# A nanobody on ribosomal protein bL21, replacement by replacement

The target is the large ribosomal subunit protein bL21, possibly shown here as one domain.

Target sequence: MSYAIVQISGKQYKVSEGDKITVARLEAEEGETVKITDVLLASNGTDVKIGEPLVAGAEVSIRITEHNRAPKIRVAKFKSKSKYRKVNGHKQLQTLVEVIKIKA

Starting nanobody, numbered straight along the chain: QVQLAETGGGLVQPGGARTLSCAASESNVNLPLMGWYRQAPGKPRELVAEIDSDGTTKYGDSLKGRFTISRDNAANTVNLQMNNLAPEDTALYYCNALRAKPRYKIEYWGQGTQVTVSS

This is the structural model for those sequences.
């Protein structure tokens, strides 16, 4: 089973072909394909390549499914009573993607 | 946002020539790589030719010598001159481009233009 660990906007994600994951907002339109070259580790099921810091020649292709905003008022689990949370306004911009291909 | 528009497809006789052209909808975006792929029925899509913004080219192994790629960086257009066409060159030809972003690239495809070499 092939997988990779990629870095997107300072965060790391373990991905496999066919995964549908939410990542930090990407500057691409819905339906477009993005090639991520910041690959920290890649495996083809048998061999594992570890980047120093990046795996040379590796890339992960993802398709943009949707852009959305995470609800920030979904506050810490014990503090849902604060009305102030509704006015905080700091929305986490997110992009839902489908992992199309891992090239390692 | 970048859209790729292919032109130049059609029916051609064996031994004939044809030029495919592709224009990006935005001439002021950075497209470090532009090129052409093709897909014949029942076959995987394959590289025909690509050219970077420096003019460096790469060709599919079976196509070398008959096809020539060129680009106009100011207009973000790419052309494919195809010579000595044969029935096995019949395929849907796709324009392809990569747009550079600081940490990743965005890949664009055209809708394809059909080239049919009559037998």
């Amino acid at each position: 089973m092939s997988y990779a660990i990629v870095q997107i906007s300072g965060k790391q994600y373990k991905v496999s072909e066919g995964d549908k994951i939410t990542v930090a907002r990407l500057e691409a339109e819905e339906g477009e394909t993005v090639k991520i070259t910041d690959v920290l580790l890649a495996s083809n099921g048998t061999d594992v390549k570890i980047g120093e810091p990046l795996v040379a020649g590796a890339e992960v292709s993802i398709r943009i499914t949707e852009h959305n905003r995470a609800p920030k008022i979904r506050v810490a689990k014990f503090k849902s009573k604060s009305k102030y949370r509704k006015v905080n306004g700091h929305k986490q911009l997110q992009t839902l993607v489908e992992v199309i291909k891992i090239k390692a | 946002q970048v859209q790729l528009a292919e032109t130049g497809g059609g029916l051609v006789q064996p031994g004939g020539a044809r030029t495919l052209s592709c224009a990006a909808s935005e001439s002021n975006v950075n497209l470090p790589l532009m090129g052409w792929y093709r897909q014949a029925p029942g076959k995987p899509r394959e590289l025909v030719a690509e050219i970077d913004s420096d003019g460096t080219t790469k060709y599919g192994d079976s196509l070398k010598g008959r096809f020539t790629i060129s680009r106009d960086n100011a207009a973000n257009t790419v052309n494919l001159q195809m010579n000595n066409l044969a029935p096995e060159d019949t395929a849907l030809y796709y324009c392809n481009a990569l747009r550079a972003k600081p940490r990743y690239k965005i890949e664009y495809w055209g809708q394809g233009t059909q080239v049919t070499v009559s037998s």

The structures here are computed, and so is the direction of every change in binding; no measurement has confirmed either.

## Tyr104 and its neighbours in CDR3

Trial 1 is K101S/Y104L/Y108R, all in the nanobody's third binding loop, CDR3. In the starting design, Lys101 forms a salt bridge with the target's Glu27. Tyr104 lies against the target's Leu26, Val34 and Ile36, and its side chain hydrogen-bonds to the backbone of Glu27. Tyr108 rests on the target's Glu32.

The triple variant is predicted to bind far worse, so the starting design remains the incumbent. The model can't settle on a placement for the variant, which leaves no new contacts to read. Leucine is greasy, but it has neither tyrosine's ring nor its hydroxyl, and that may be part of the loss. With three replacements together, we can't divide the blame.

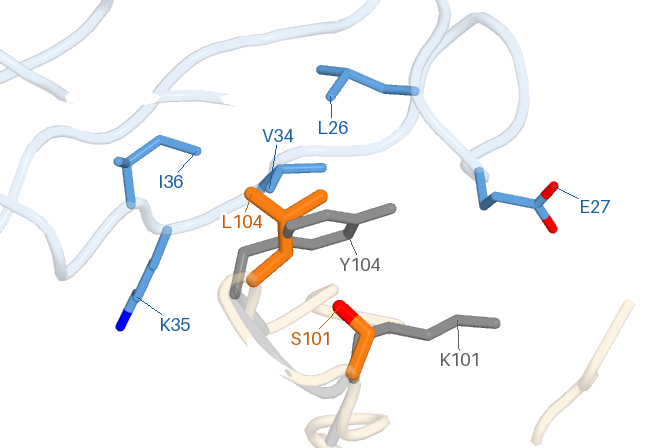
K101S and Y104L near the target's Leu26, Glu27, Val34, Lys35 and Ile36, with old side chains in gray, new ones in orange and target residues in blue. Only one of the repeated predictions is pictured each time, with dashes for its possible hydrogen bonds; the description keeps to bonds found in a majority of the models.

Trial 2 is L98D/K105L. Both old residues meet the target's Lys35: Leu98 through its side chain, Lys105 through a hydrogen bond between the two backbones.

This pair is predicted to bind better, and it becomes the incumbent. Asp98 still touches Lys35 and now forms a salt bridge with it. Leu105 keeps the backbone bond and adds side-chain contact with the same lysine. Opposite charges at 98, and one less positive charge at 105, probably suit Lys35, though the trial doesn't separate the two.

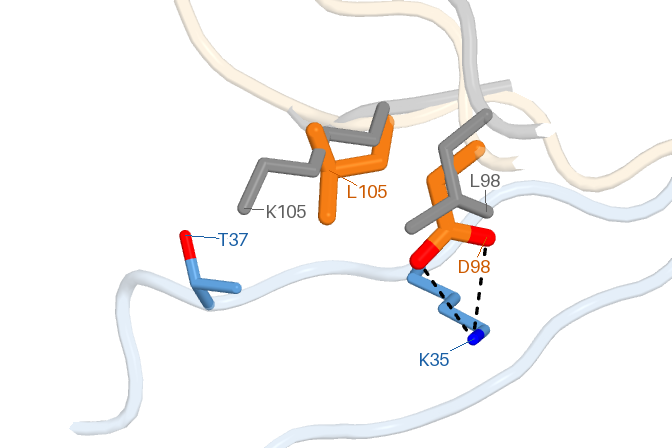
L98D and K105L beside the target's Lys35 and Thr37.

## Ile106, and the two ends of the loop

Trial 3 is a single replacement, I106T. Ile106 nestles against the target's Ala28 and Glu32.

The variant is predicted to bind far worse, and the incumbent stays. No reliable placement comes out of the model. Threonine is smaller and more polar than isoleucine, so it likely offers less greasy surface to Ala28. Because nothing else changes, this loss does belong to position 106.

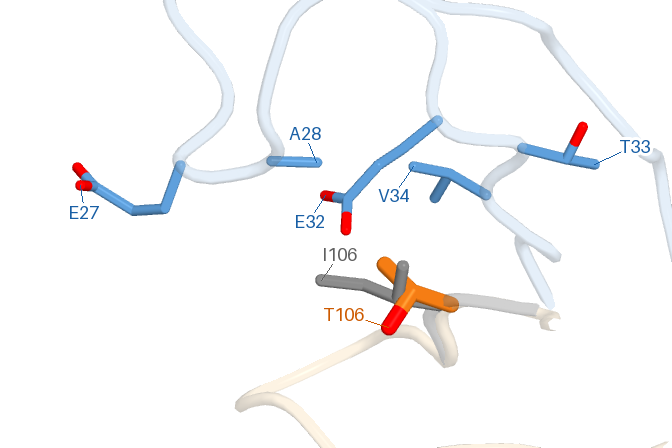
I106T near the target's Glu27, Ala28, Glu32, Thr33 and Val34.

Trial 4 is R103F/Y108E. In the incumbent, Arg103 only grazes the target's Thr37 and Asp38, while Tyr108 lies on Glu32.

Here too the prediction is far worse binding, and the incumbent holds. Phe103 has only marginal contact with Asp38, and Glu108 sits close to Glu32, negative beside negative. That repulsion is a likely contributor, as is the loss of a positive charge near Asp38, but the two changes arrive together.

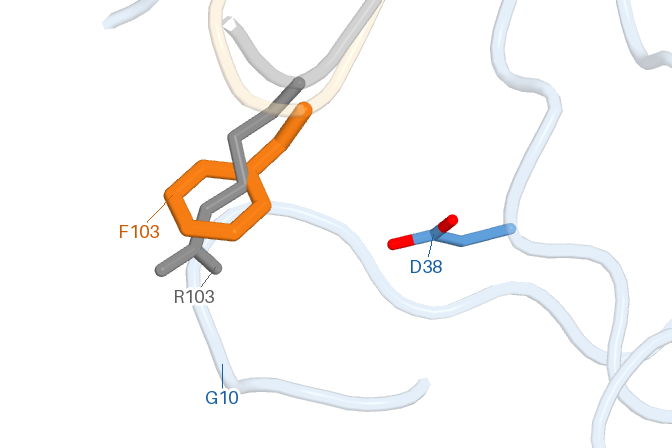
R103F near the target's Gly10 and Asp38.

Trial 5, L105E/I106R, swaps two neighbours. Leu105 has its backbone bond to Lys35 and its side-chain contact there; Ile106 has Ala28 and Glu32.

The incumbent survives again, since the variant is predicted to bind far worse. Its pose is too uncertain to show what the new side chains do. Glu105 could in principle attract Lys35, so the likelier problem is a bulky charged arginine in place of isoleucine. That remains a guess, as neither change is tested alone here.

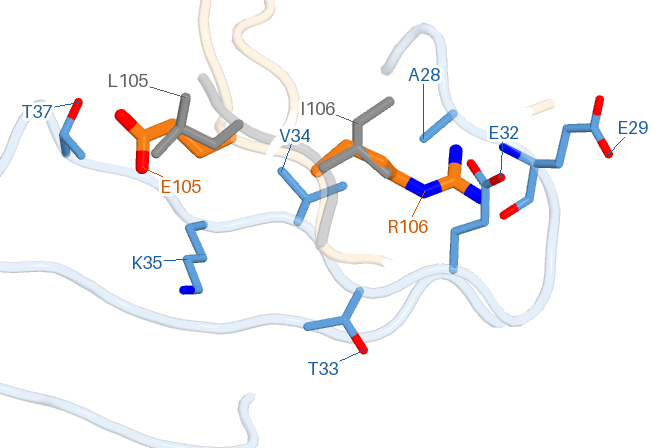
L105E and I106R, laid onto the earlier design's pose, near the target's Ala28, Glu29, Glu32, Thr33, Val34, Lys35 and Thr37.

## From Glu27 across to Lys35

Trial 6 is K101Y/Y104W. In the incumbent, Lys101 makes only slight contact with Glu27. Tyr104 still covers Leu26, Val34 and Ile36 and bonds to the backbone of Glu27.

The double variant is predicted to bind far worse and is set aside. The model gives it no dependable placement. Tryptophan keeps an aromatic side chain at 104, but it is larger and has no hydroxyl, so being aromatic may not be enough there. The change at 101 could also contribute.

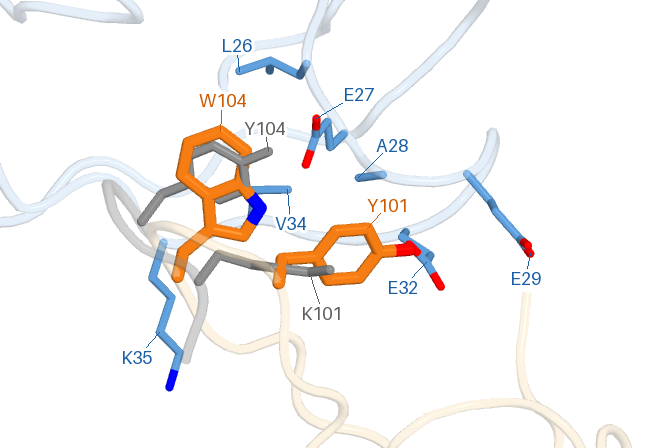
K101Y and Y104W near the target's Leu26, Glu27, Ala28, Glu29, Glu32, Val34 and Lys35.

Trial 7 returns to position 106 alone, with I106Y. The old residue is the same isoleucine, set against Ala28 and Glu32.

Predicted binding is far worse, and the incumbent is unchanged. Once more the pose is unresolved. Threonine was smaller than isoleucine and tyrosine is much larger, so the likely reading is that this spot is sensitive to size as well as to greasiness.

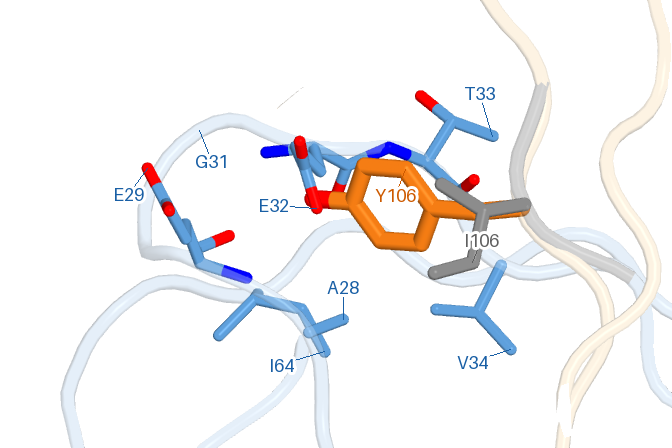
I106Y, laid onto the earlier design's pose, near the target's Ala28, Glu29, Gly31, Glu32, Thr33, Val34 and Ile64.

Trial 8 is D98E/I106N. Asp98 holds its salt bridge with Lys35, and Ile106 its place on Ala28 and Glu32.

This variant is also predicted to bind far worse, leaving the incumbent in place. The model offers no trustworthy contacts for it. Glutamate preserves the negative charge at 98, so polar asparagine at 106 is the more likely culprit, though the longer side chain at 98 isn't cleared.

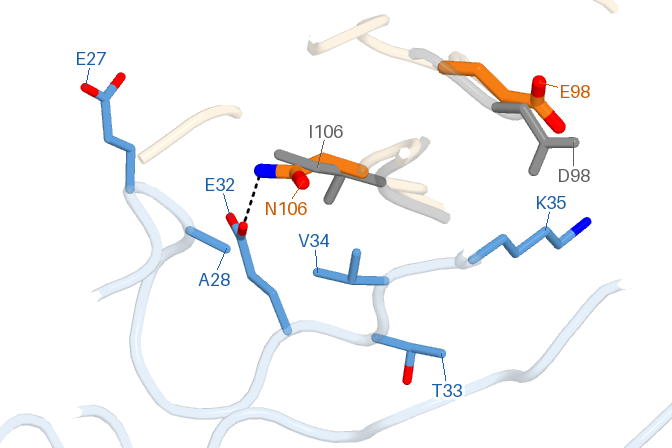
D98E and I106N near the target's Glu27, Ala28, Glu32, Thr33, Val34 and Lys35.

Trial 9 is Y104R/L105F/I106K, three adjacent positions. The old side chains are Tyr104 on Leu26, Val34 and Ile36, Leu105 on Lys35, and Ile106 on Ala28 and Glu32.

The result is far worse predicted binding, with the incumbent kept. No confident arrangement emerges. Positive charges now stand where Tyr104 and Ile106 met greasy target residues, which is a plausible cause; the share of Phe105 can't be told.

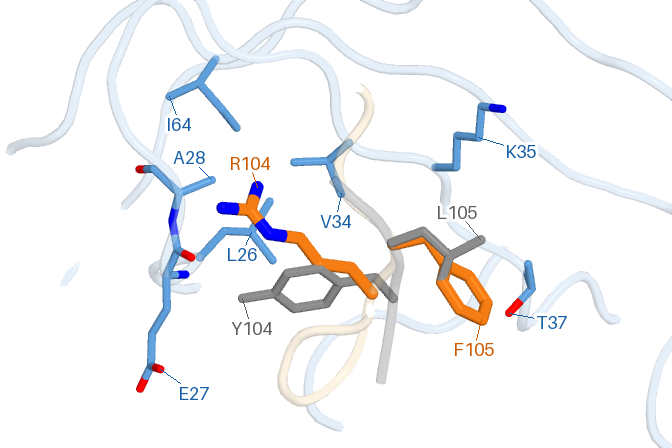
Y104R and L105F, laid onto the earlier design's pose, near the target's Leu26, Glu27, Ala28, Val34, Lys35, Thr37 and Ile64.

## The Glu32 contact and its surroundings

Trial 10 is Y108K on its own. Tyr108 lies against the target's Glu32.

The variant is predicted to bind better, and it becomes the incumbent. Lys108 forms a salt bridge with Glu32. Opposite charges are the simple explanation, and with a single replacement the gain can be assigned to this position.

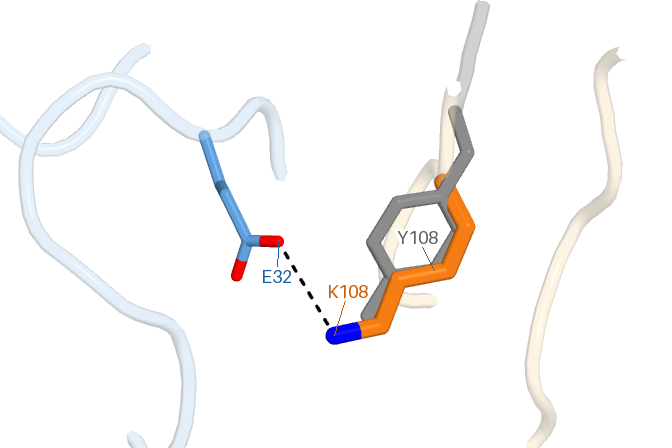
Y108K beside the target's Glu32.

Trial 11 is D98F/K101H/Y104K. In the new incumbent, Asp98 pairs with Lys35, and Lys101 now has a full salt bridge with Glu27. Tyr104 covers Leu26 and Val34 while bonding to Glu27's backbone.

The triple variant is predicted to bind far worse, and the incumbent stays. Its placement is unclear. It gives up the negative charge facing Lys35 and puts a charged chain where the tyrosine ring was; either could hurt, and the trial can't rank them.

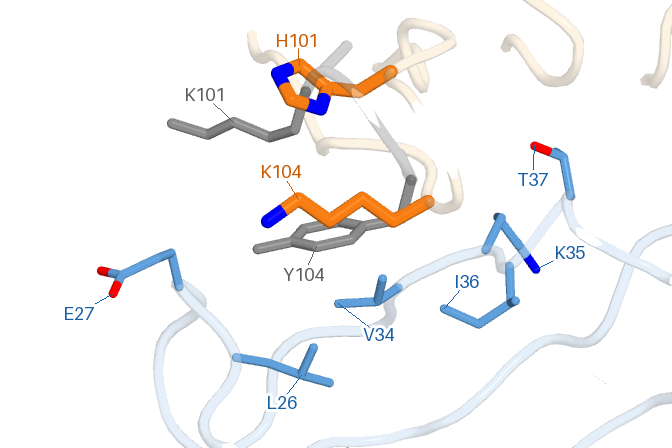
K101H and Y104K near the target's Leu26, Glu27, Val34, Lys35, Ile36 and Thr37.

Trial 12 isolates position 98 with D98W. Asp98 both touches Lys35 and forms a salt bridge with it.

The variant is predicted to bind worse, a plain loss, so the incumbent keeps its place. This time the contacts can be read. Trp98 still lies on Lys35, but without the salt bridge, and the nanobody's Glu107 loses its own salt bridge to that lysine. Lys108 gains some packing on Glu32. The likely reason is that contact alone doesn't replace the lost charge pairing.

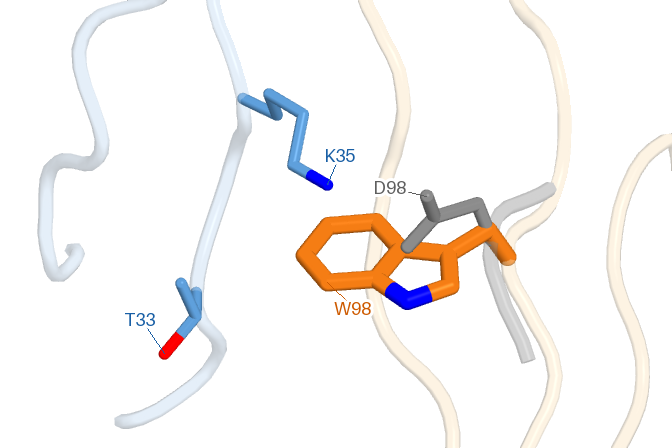
D98W near the target's Thr33 and Lys35.

Trial 13 is Y104N/K108R. Tyr104 has its greasy contacts and its bond to Glu27's backbone; Lys108 has its salt bridge with Glu32.

Predicted binding is far worse, and the incumbent remains. The model doesn't resolve the new contacts. Arginine keeps the positive charge at 108, so suspicion falls on asparagine, which is small, polar and lacks the ring. It is still only suspicion.

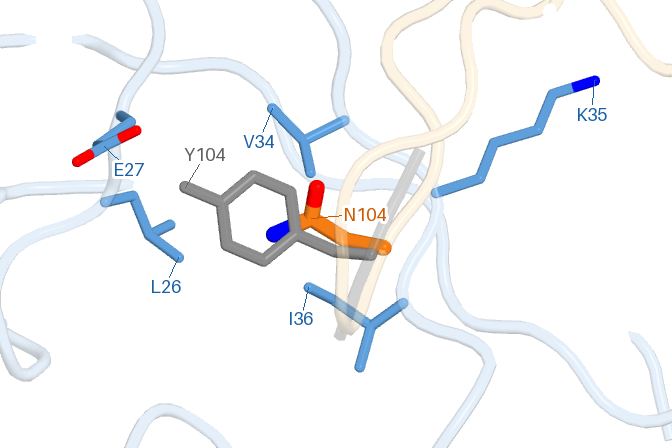
Y104N near the target's Leu26, Glu27, Val34, Lys35 and Ile36.

Trial 14 is D98L/R103K/Y104E. Asp98 pairs with Lys35, Arg103 now forms a salt bridge with Asp38, and Tyr104 covers Leu26 and Val34.

This one is predicted to bind far worse and isn't carried forward. Its pose is uncertain. Lysine retains the charge at 103, so the lost charge at 98 and the new one at 104 look like the likelier causes, without a way to separate them.

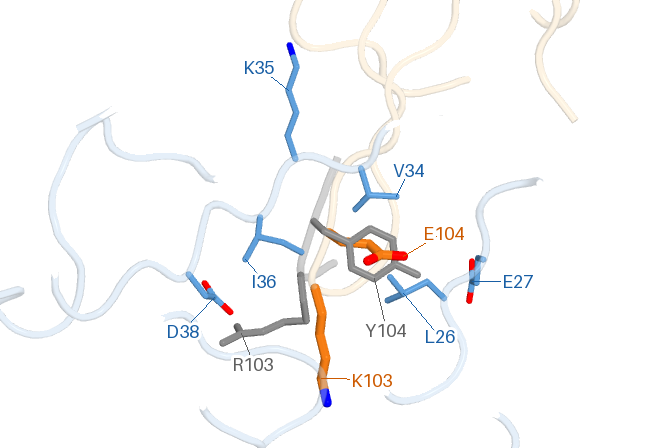
R103K and Y104E, laid onto the earlier design's pose, near the target's Leu26, Glu27, Val34, Lys35, Ile36 and Asp38.

## Around Glu27 and Asp38

Trial 15 is D54G/K101A/P102E. Asp54, in the second binding loop, and Pro102 have no lasting contact with the target. Lys101 has its salt bridge with Glu27.

The triple variant is predicted to bind better, and it becomes the incumbent. Ala101 hardly meets Glu27, and neither Gly54 nor Glu102 gains a steady contact. Instead, the nanobody's unchanged Arg99 forms a salt bridge with Glu27, while Tyr104 and Ile106 now touch it too. Arg99 probably makes up for the charge lost at 101; which replacement brings this about isn't shown.

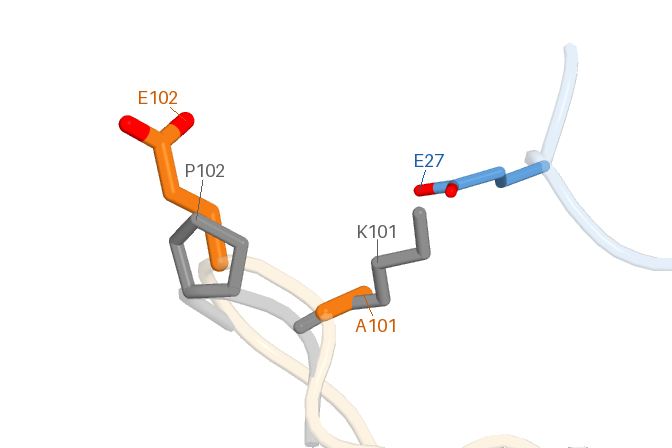
K101A and P102E near the target's Glu27.

Trial 16 is R99N/R103H/K108Y. The old residues form three salt bridges: Arg99 with Glu27, Arg103 with Asp38, and Lys108 with Glu32.

The variant is predicted to bind far worse, and the incumbent stands. Asn99 has no steady contact, His103 just brushes Thr37 and Asp38, and Tyr108 packs against Glu32. Losing the charge pairs together is the likely reason, with no single one to blame.

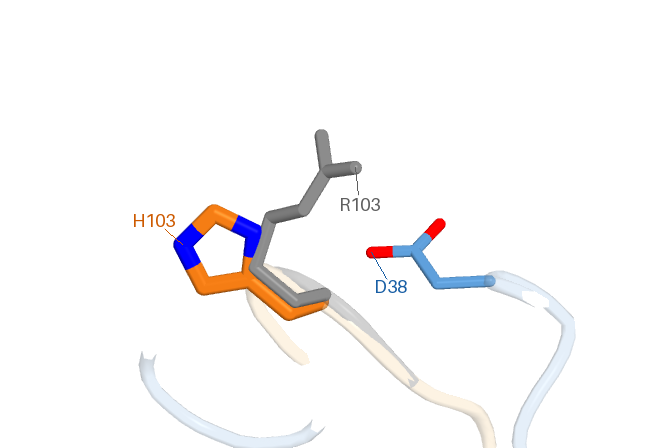
R103H beside the target's Asp38.

## The final design

The best design is therefore the one from trial 15, predicted to bind far better than the starting nanobody.

Final nanobody: QVQLAETGGGLVQPGGARTLSCAASESNVNLPLMGWYRQAPGKPRELVAEIDSGGTTKYGDSLKGRFTISRDNAANTVNLQMNNLAPEDTALYYCNADRAAERYLIEKWGQGTQVTVSS

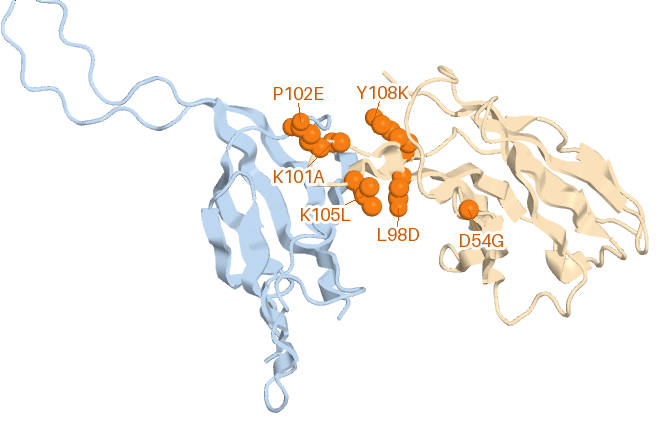
The whole final complex, with the target in pale blue, the binder in pale orange, and side chains that differ from the start as orange spheres.

## What this target wants from a binder

The predictions favor a CDR3 that matches charge with charge around a greasy centre. Opposite the target's Lys35, they favor aspartate at 98: tryptophan alone there costs binding, though the original gain came jointly with K105L. Glu107 also pairs with Lys35 and bonds through its backbone to Thr33, but it was never replaced.

For the target's acidic residues, they favor positive side chains. Lysine at 108, facing Glu32, is the clearest case, since it improves on tyrosine by itself. Arg99 facing Glu27 and Arg103 facing Asp38 fit the same pattern, but were only replaced in company. Lys101 seems dispensable when Arg99 takes over Glu27.

In the centre, they favor isoleucine at 106. Threonine and tyrosine each fail there alone, so both a smaller polar side chain and a bulky aromatic one are best avoided. Tyrosine at 104 looks equally important, as no variant lacking it does well, but it was always replaced alongside something else. At 105, leucine came in with a gain, and its steadiest contact is through the backbone, so the value of its side chain remains open.